The target is the anti-anti-sigma factor from Azoarcus.

Target sequence: MSHPADTDQPDAEDRLRVALTGDVDIYAAETLKAQLLDQLLRTRVLELDLAEVSLIDTAGMQILVLLKRTAEREGRELRLSQHSATAAEAIQFLGLGPFFGDPLPIQPQWT

Starting nanobody, numbered sequentially along the chain: EVQLVESGGGQVETGGSLRLSCQASGSNFDSISFAWFRQRPGKEREFVATILGFDDYPTYGSSVKGRFTISRDNAKSTVYLQMNSLKPEDTAVYYCYAFLGSKFSWGQGTQVTVSS

Predicted starting complex, target first:
Amino acid sequence: MSHPADTDQPDAEDRLRVALTGDVDIYAAETLKAQLLDQLLRTRVLELDLAEVSLIDTAGMQILVLLKRTAEREGRELRLSQHSATAAEAIQFLGLGPFFGDPLPIQPQWT
Amino acid sequence: EVQLVESGGGQVETGGSLRLSCQASGSNFDSISFAWFRQRPGKEREFVATILGFDDYPTYGSSVKGRFTISRDNAKSTVYLQMNSLKPEDTAVYYCYAFLGSKFSWGQGTQVTVSS
């Protein structure tokens, strides 16, 4: 069913950019999940800057997946950007690049 | 560290089914994320399916979606890949990957051959 016009969010072109820093892991997970879900639901587009992510584990990846699925369900948009090498590698090796849909950085030759 | 052993590969005719298993050893199985990748002859490894720890919403590569199902049995420390409606293009070595604590491990692979 279509959404009634009187409940439209007027001028909701807002984009919120949040930097994730340090370890996005099981120890940070509960607090980070609560914060990011709240921010996602308060904006049309949530952009997560991943440049300073030094470590991400399964719990961290699960938060990102949850945010993406929640965004799709709630008619919001999640964008990941500025991926650190660690974040990009985790997304690539778990095959989640197409799921998130964001460009991954071209990695310099590290060998 | 996670050690992985794949099994269940073999030969099957087009339209047939196989179930691959990946036995994981080590602690914290519930928190480990798993993926299946495959390497077809002369090709790079390609993504097949993934299932994250602590949840059950898997993701699939487009060429296998609707035909393959990834699942996990935490009590047996095992991840499965149920492969149905197999095609000759599915012929490959299938590898189980594990992700724990930002480290990746993978097994030796198991050969699947789908004949015409």

All structures and effects on binding described here come from computation, not experiment.

The first mutant carries isoleucine in place of Ser33 (CDR1), proline in place of Gly53 and phenylalanine in place of Tyr57 (CDR2), and tryptophan in place of Phe99 (CDR3). On the target, Ser33 hydrogen-bonds to Thr58, Gly53 grazes Thr58 and Gln62, Tyr57 lies against Val65 and Arg69, and Phe99 covers Asp57, Thr58, Ala90 and Leu94. The mutations boost predicted affinity, and this mutant becomes the template for further changes. Ile33 meets the target's Thr58, Met61 and Leu94, Trp99 extends to Ile56 and Met61, and the binder's Asp55 gains a salt bridge to Arg69. Greater nonpolar burial probably helps, though no single mutation can be credited.

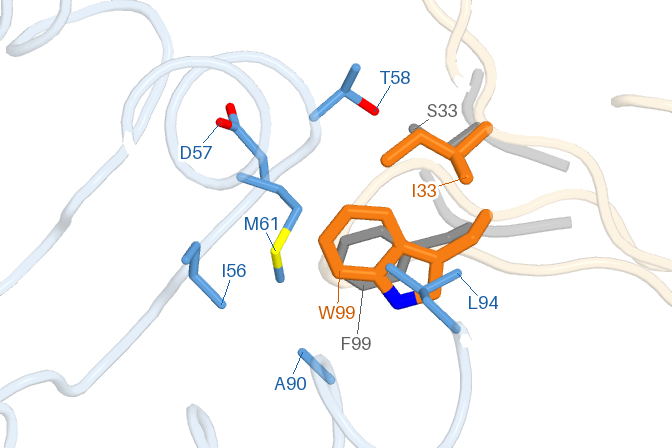
Tryptophan in place of Phe99 and isoleucine in place of Ser33 near target Thr58, Met61 and Leu94, with old side chains gray, new ones orange and target residues blue. The close-ups each come from a single predicted structure, whose polar contacts are dashed; the discussion ignores those that don't recur across predictions.

Next come threonine in place of Pro58 (CDR2), leucine in place of Trp99 and glycine in place of Phe104 (CDR3). Of these, only the broadly packed tryptophan has steady target contacts. The bottom line is improved predicted binding, and a new template. Leu99 touches only the target's Thr58, but the binder's Gly101 now pairs backbone to backbone with that residue, and its Thr59 hydrogen-bonds to the backbone of target Gly95. Shedding bulk may let the loops settle closer.

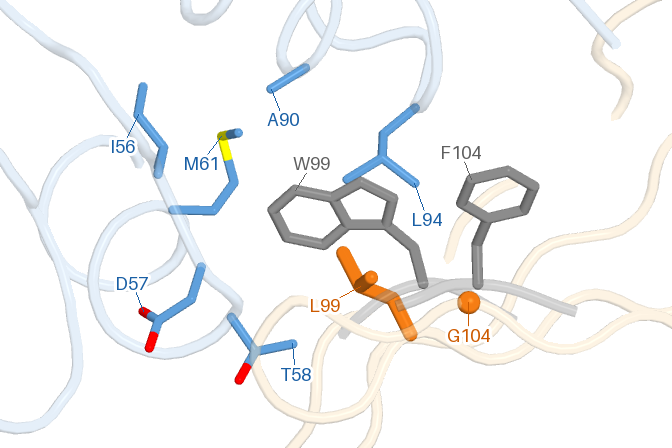
Leucine in place of Trp99 and glycine in place of Phe104, with target Thr58, Met61 and Leu94.

Another mutant has alanine in place of Ser31 (CDR1), isoleucine in place of Phe54 and asparagine in place of Asp56 (CDR2), and glutamate in place of Gly104. Ser31 brushes the target's Thr58 and Phe54 its Gln62; the others lack steady contacts. Introduce these and the model shows essentially no shift in binding, so the template stands. Ile54 engages the target's Gln62 and Leu66, while the binder's Leu52 lets go of Gln62. Gains and losses may cancel.

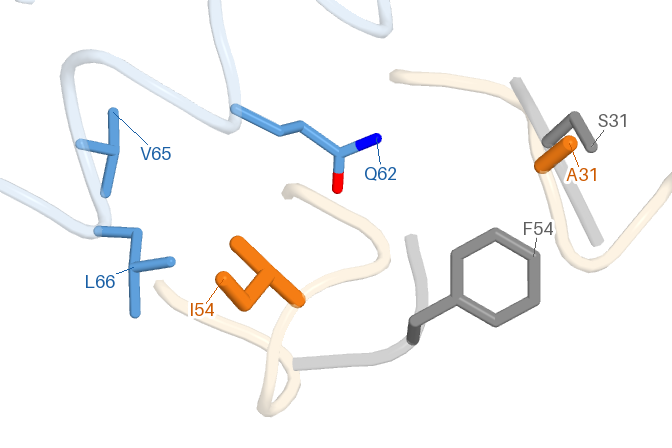
Isoleucine in place of Phe54 and alanine in place of Ser31, with target Gln62, Val65 and Leu66.

Now consider phenylalanine in place of Thr59, with glycine in place of Leu100 and tryptophan in place of Gly101 in CDR3. Thr59 contacts the target's Gly95 and Leu96, Leu100 skims its Thr58, and Gly101 hydrogen-bonds to Thr58. If these are introduced, binding is expected to weaken greatly. Phe59 finds the target's Leu96 and Phe99, and Trp101 its Ile26, but the hydrogen bonds at both positions vanish. The new packing apparently cannot compensate.

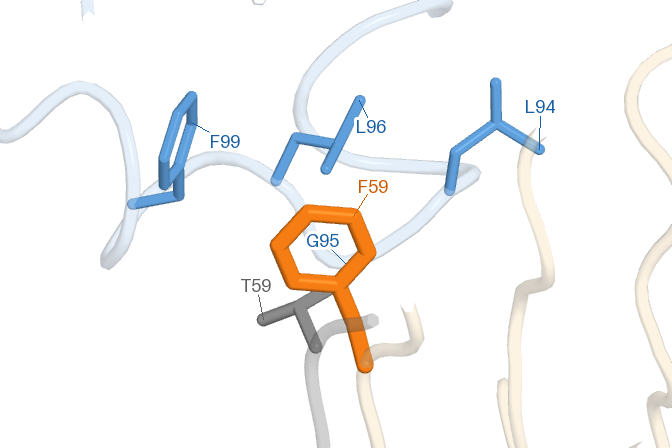
Phenylalanine in place of Thr59, with target Gly95, Leu96 and Phe99.

Isoleucine in place of Phe54, whose ring only grazes the target's Gln62, is then tested alone. The mutation boosts predicted affinity and joins the template. Ile54 packs against Gln62 and Leu66, and its backbone hydrogen-bonds to Gln62. The compact, branched side chain seems to suit this helix better than a ring, and its earlier companions evidently masked the benefit.

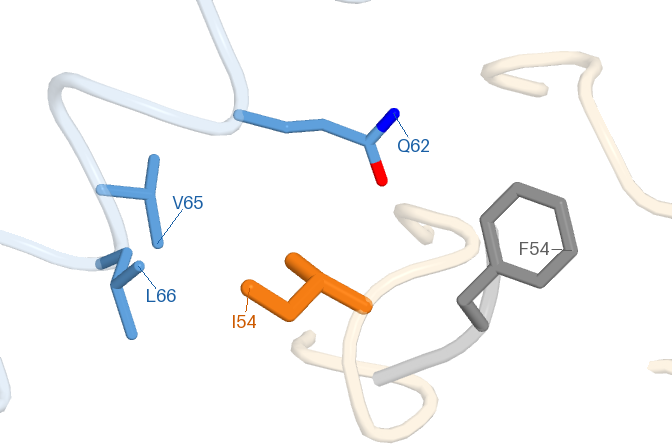
Isoleucine in place of Phe54, beside target Gln62, Val65 and Leu66.

Asparagine in place of Thr50 alters a CDR2 residue that hydrogen-bonds to the backbone of the target's Leu94. The bottom line is poorer predicted binding, and the mutation is set aside. Asn50 keeps that bond, but the binder's Thr59 loses its bond to target Gly95. A more polar side chain may be ill suited to these leucine-rich surroundings.

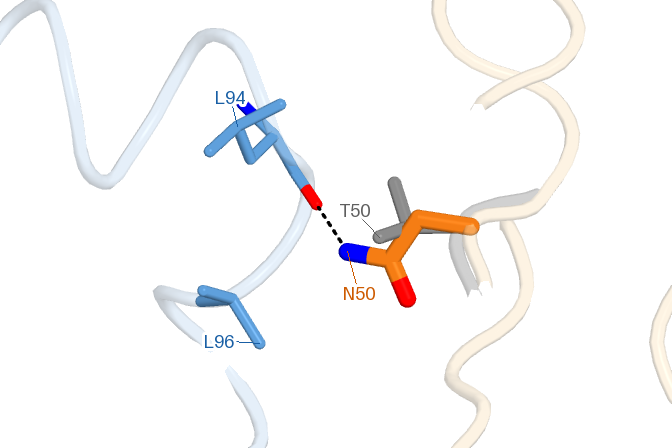
Asparagine in place of Thr50, with target Leu94 and Leu96.

Isoleucine in place of Leu100 changes a residue in only glancing contact with the target's Thr58. Introduce it and predicted binding holds about level, leaving the template as it is. Ile100 is equally peripheral, which probably explains the tolerance, although the binder's Ser102 picks up target Leu55.

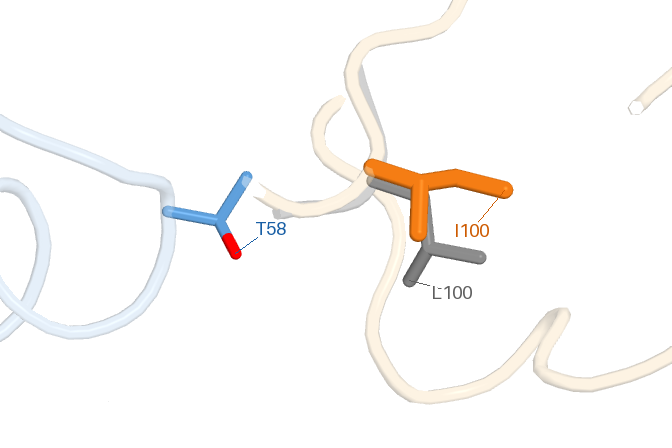
Isoleucine in place of Leu100, near target Thr58.

The next mutant combines serine in place of Ile33, tryptophan in place of both Thr50 and Leu52 (CDR2), and leucine in place of Gly101. On the target, Ile33 covers Thr58, Met61 and Leu94, Thr50 bonds to Leu94, Leu52 rests on Gln62 and Val65, and Gly101 bonds to Thr58. If these are introduced, modelled binding weakens sharply. The tryptophans make extensive contacts, but Ser33 scarcely reaches the target, and the binder's Phe47, Ile54 and Phe57 each give up an interaction. The large rings may displace their neighbors.

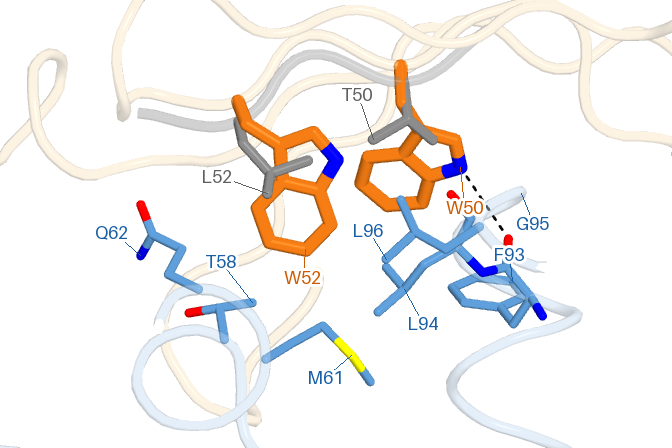
Tryptophan in place of Leu52 and Thr50, with target Met61, Gln62, Phe93 and Leu94.

Serine in place of Leu52 and tyrosine in place of Phe57 accompany two CDR3 mutations, isoleucine in place of Tyr97 and serine in place of Leu99. The original residues touch, respectively, the target's Gln62 and Val65; Val65, Arg69 and Phe99; Phe93; and Thr58. The mutations severely compromise predicted affinity. No reliable complex emerges, perhaps because so much nonpolar surface disappears at once.

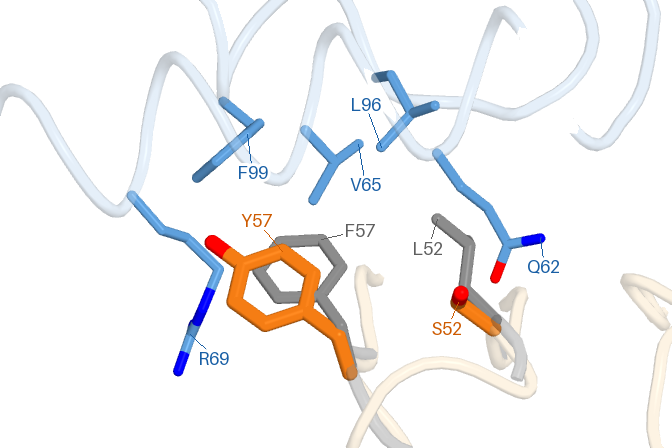
Tyrosine in place of Phe57 and serine in place of Leu52, laid onto the template's pose near target Gln62, Val65 and Arg69.

A further mutant has glutamate in place of both Ser31 and Ile54, threonine in place of Pro53 and isoleucine in place of Leu99. Ser31 and Leu99 lie by the target's Thr58, Pro53 and Ile54 against its Gln62, and Ile54 also against Leu66. The bottom line is poorer predicted binding. Thr53 adds hydrogen bonds to Gln62, but Glu54 retains only the backbone bond. Trading nonpolar packing for a charge is a plausible cost.

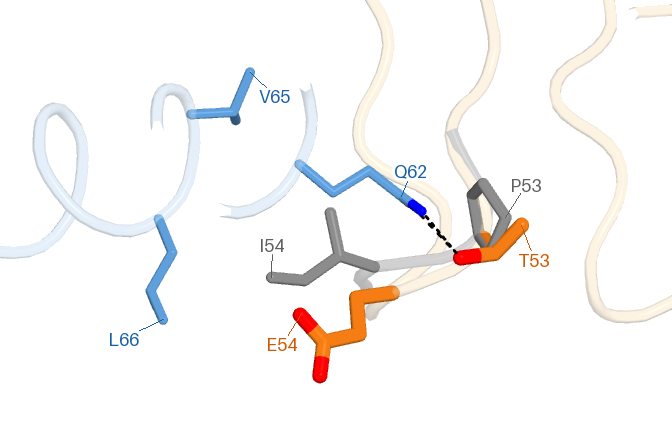
Glutamate in place of Ile54 and threonine in place of Pro53, with target Gln62 and Leu66.

Next are glutamate in place of Thr50, leucine in place of both Ile54 and Phe57, and alanine in place of Gly101. The old residues hold the target at Leu94, along the helix from Gln62 to Arg69, and at Thr58. Introduce these and the prediction is a steep decline in binding. The binder cannot be placed with confidence; burying a charge beside the target's Leu94 is one possible cause.

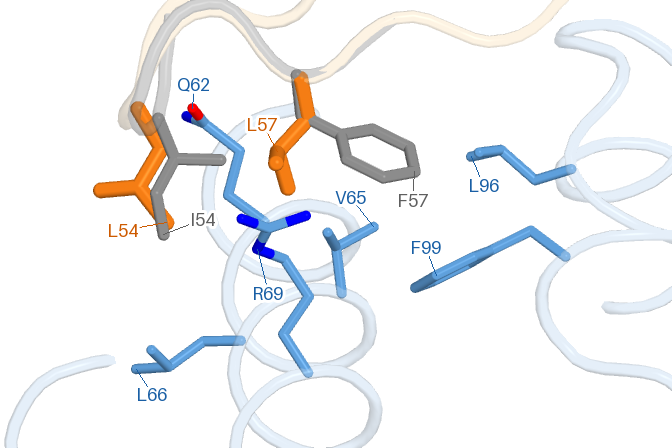
Leucine in place of Ile54 and Phe57, laid onto the template's pose by target Gln62, Leu66 and Arg69.

Leucine in place of Phe57, on its own, removes a ring lying against the target's Val65, Arg69 and Phe99. If it is introduced, binding is expected to stay about the same, and the template keeps phenylalanine. Leu57 retains Arg69 and Phe99, while the binder's Ile54 takes over Val65. Aromaticity seems dispensable here, and this mutation alone does not explain the preceding loss.

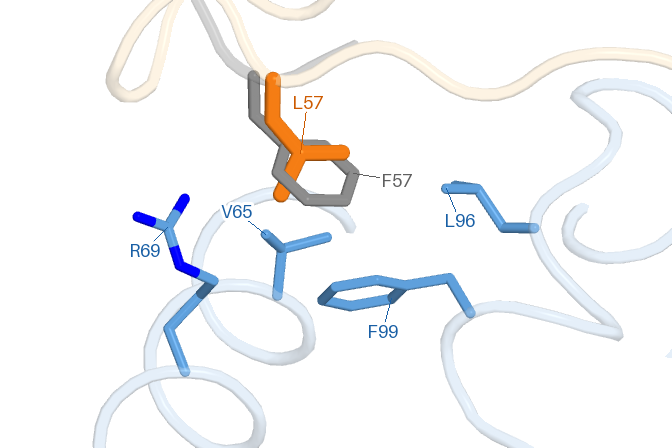
Leucine in place of Phe57, with target Val65, Arg69 and Phe99.

Tyrosine in place of Thr50 revisits the residue bonded to the backbone of target Leu94. The mutation heavily compromises predicted affinity. The model finds no dependable binding arrangement, suggesting too little room for a ring.

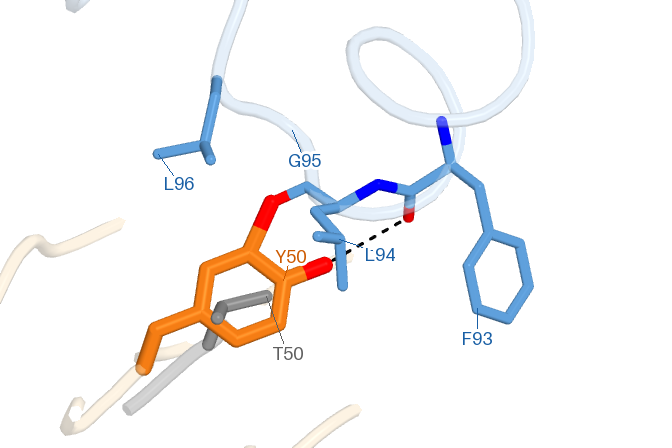
Tyrosine in place of Thr50, with target Phe93, Leu94, Gly95 and Leu96.

Phenylalanine in place of Leu52 comes with serine in place of both Pro53 and Tyr97. Leu52 and Pro53 share the target's Gln62, Leu52 also touches Val65, and Tyr97 rests on Phe93. The bottom line is much poorer predicted binding. Phe52 reaches target Leu96 and both serines form hydrogen bonds, but the binder's Ile54 leaves Leu66 and its Thr59 leaves Gly95 and Leu96. The new polar contacts seem a poor exchange for the original fit.

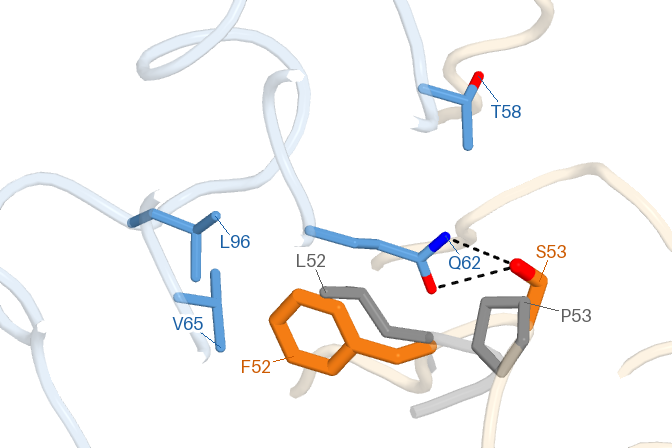
Phenylalanine in place of Leu52 and serine in place of Pro53, with target Gln62, Val65 and Leu96.

Another combination is asparagine in place of Pro53, alanine in place of Phe57 and tyrosine in place of Gly101, residues that meet the target around Gln62, Arg69 and Thr58, respectively. Introduce these and computed binding falls steeply. Tyr101 preserves the bonds to Thr58, but Ala57 hardly reaches Val65 or Arg69, and the binder's Ile54 loses its Gln62 bond and Leu66 contact. CDR2 has probably loosened from the helix.

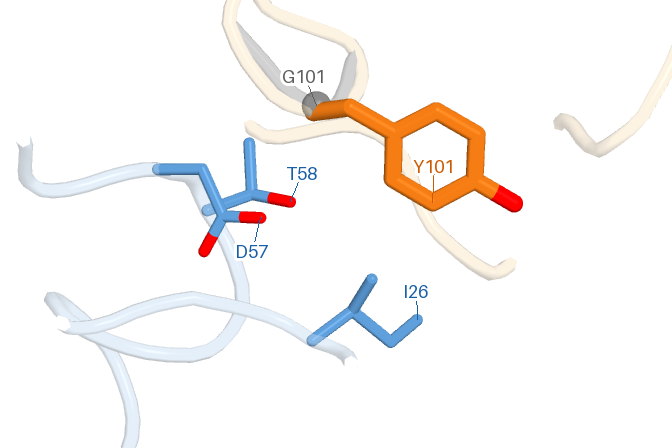
Tyrosine in place of Gly101, with target Ile26, Asp57 and Thr58.

Now take asparagine in place of Ser31, phenylalanine in place of Ile33 and isoleucine in place of Thr50. On the target, Ser31 skims Thr58, Ile33 covers Thr58, Met61 and Leu94, and Thr50 bonds to Leu94. If these are introduced, binding is predicted to improve, and the mutant becomes the template. Asn31 has no steady contact, Phe33 adds target Gln62, and the binder's Ile50 and Leu99 now pack against Leu94. Fuller nonpolar coverage appears to outweigh the hydrogen bonds lost at binder positions 50 and 59, though the contributions cannot be separated.

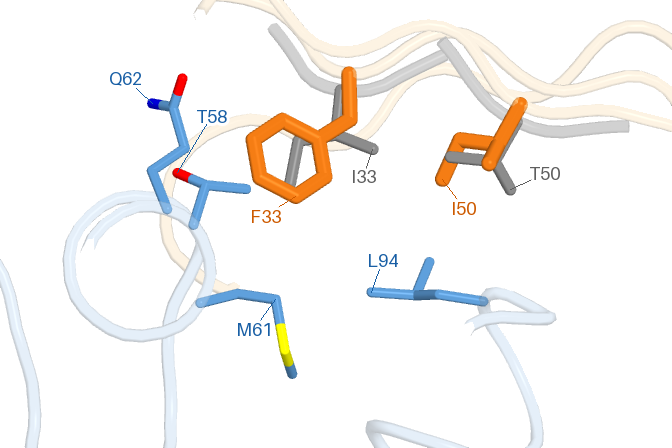
Phenylalanine in place of Ile33 and isoleucine in place of Thr50, with target Thr58, Met61, Gln62 and Leu94.

Histidine in place of Leu52, arginine in place of Pro53 and threonine in place of Phe57 alter residues lying against the target's Val65, Gln62 and Arg69, with Phe57 also touching Val65 and Phe99. The mutations drastically compromise predicted affinity. No convincing complex forms, plausibly because a nonpolar face of CDR2 has turned polar.

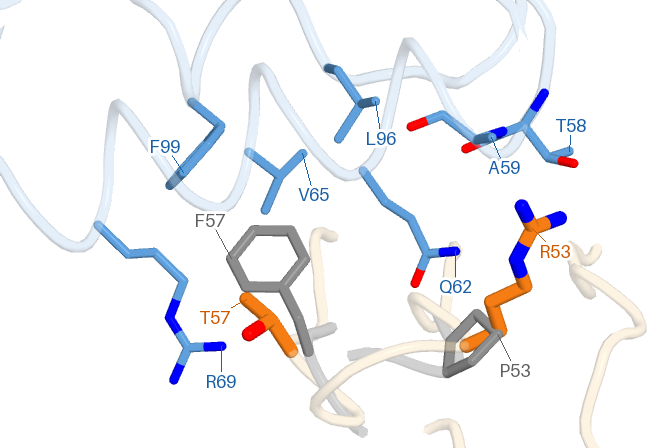
Arginine in place of Pro53 and threonine in place of Phe57, laid onto the template's pose near target Gln62, Val65 and Arg69.

The best design is therefore the template bearing Asn31, Phe33 and Ile50, which has a confidently modelled interface and is predicted to bind far better than the starting nanobody.

Its sequence: EVQLVESGGGQVETGGSLRLSCQASGSNFDNIFFAWFRQRPGKEREFVAIILPIDDFTTYGSSVKGRFTISRDNAKSTVYLQMNSLKPEDTAVYYCYALLGSKGSWGQGTQVTVSS

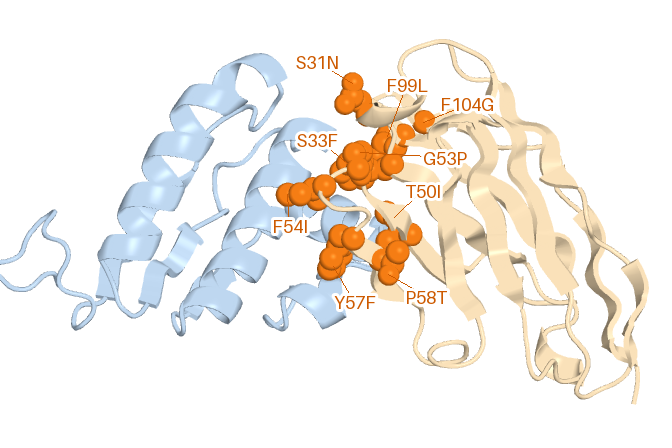
The final complex, with the target pale blue, the binder pale orange and side chains that differ from the start as orange spheres.

The predictions favor a largely nonpolar binder surface with side chains of well-matched size. The target's Thr58, Met61 and Leu94 are best covered by a large hydrophobe at binder position 33, flanked by aliphatic residues at 50 and 99. The binder's Tyr97 and framework residues Phe37, Phe47 and Trp106 cover the target's Phe93 to Gly95. Along the target helix from Gln62 to Arg69, the favored partners are Leu52, Pro53, Ile54 and phenylalanine or leucine at 57. Polar anchors complete the fit: the binder's Asp55 pairs with Arg69, and the backbones of Ile54 and Gly101 bond to Gln62 and Thr58.

The models disfavor tyrosine or asparagine at binder position 50. On evidence from combined mutations only, they also argue against rings at 52, replacing Gly101, and polar substitutions at 52 to 54. Extra contacts bring no predicted benefit when they come at the expense of the surrounding fit.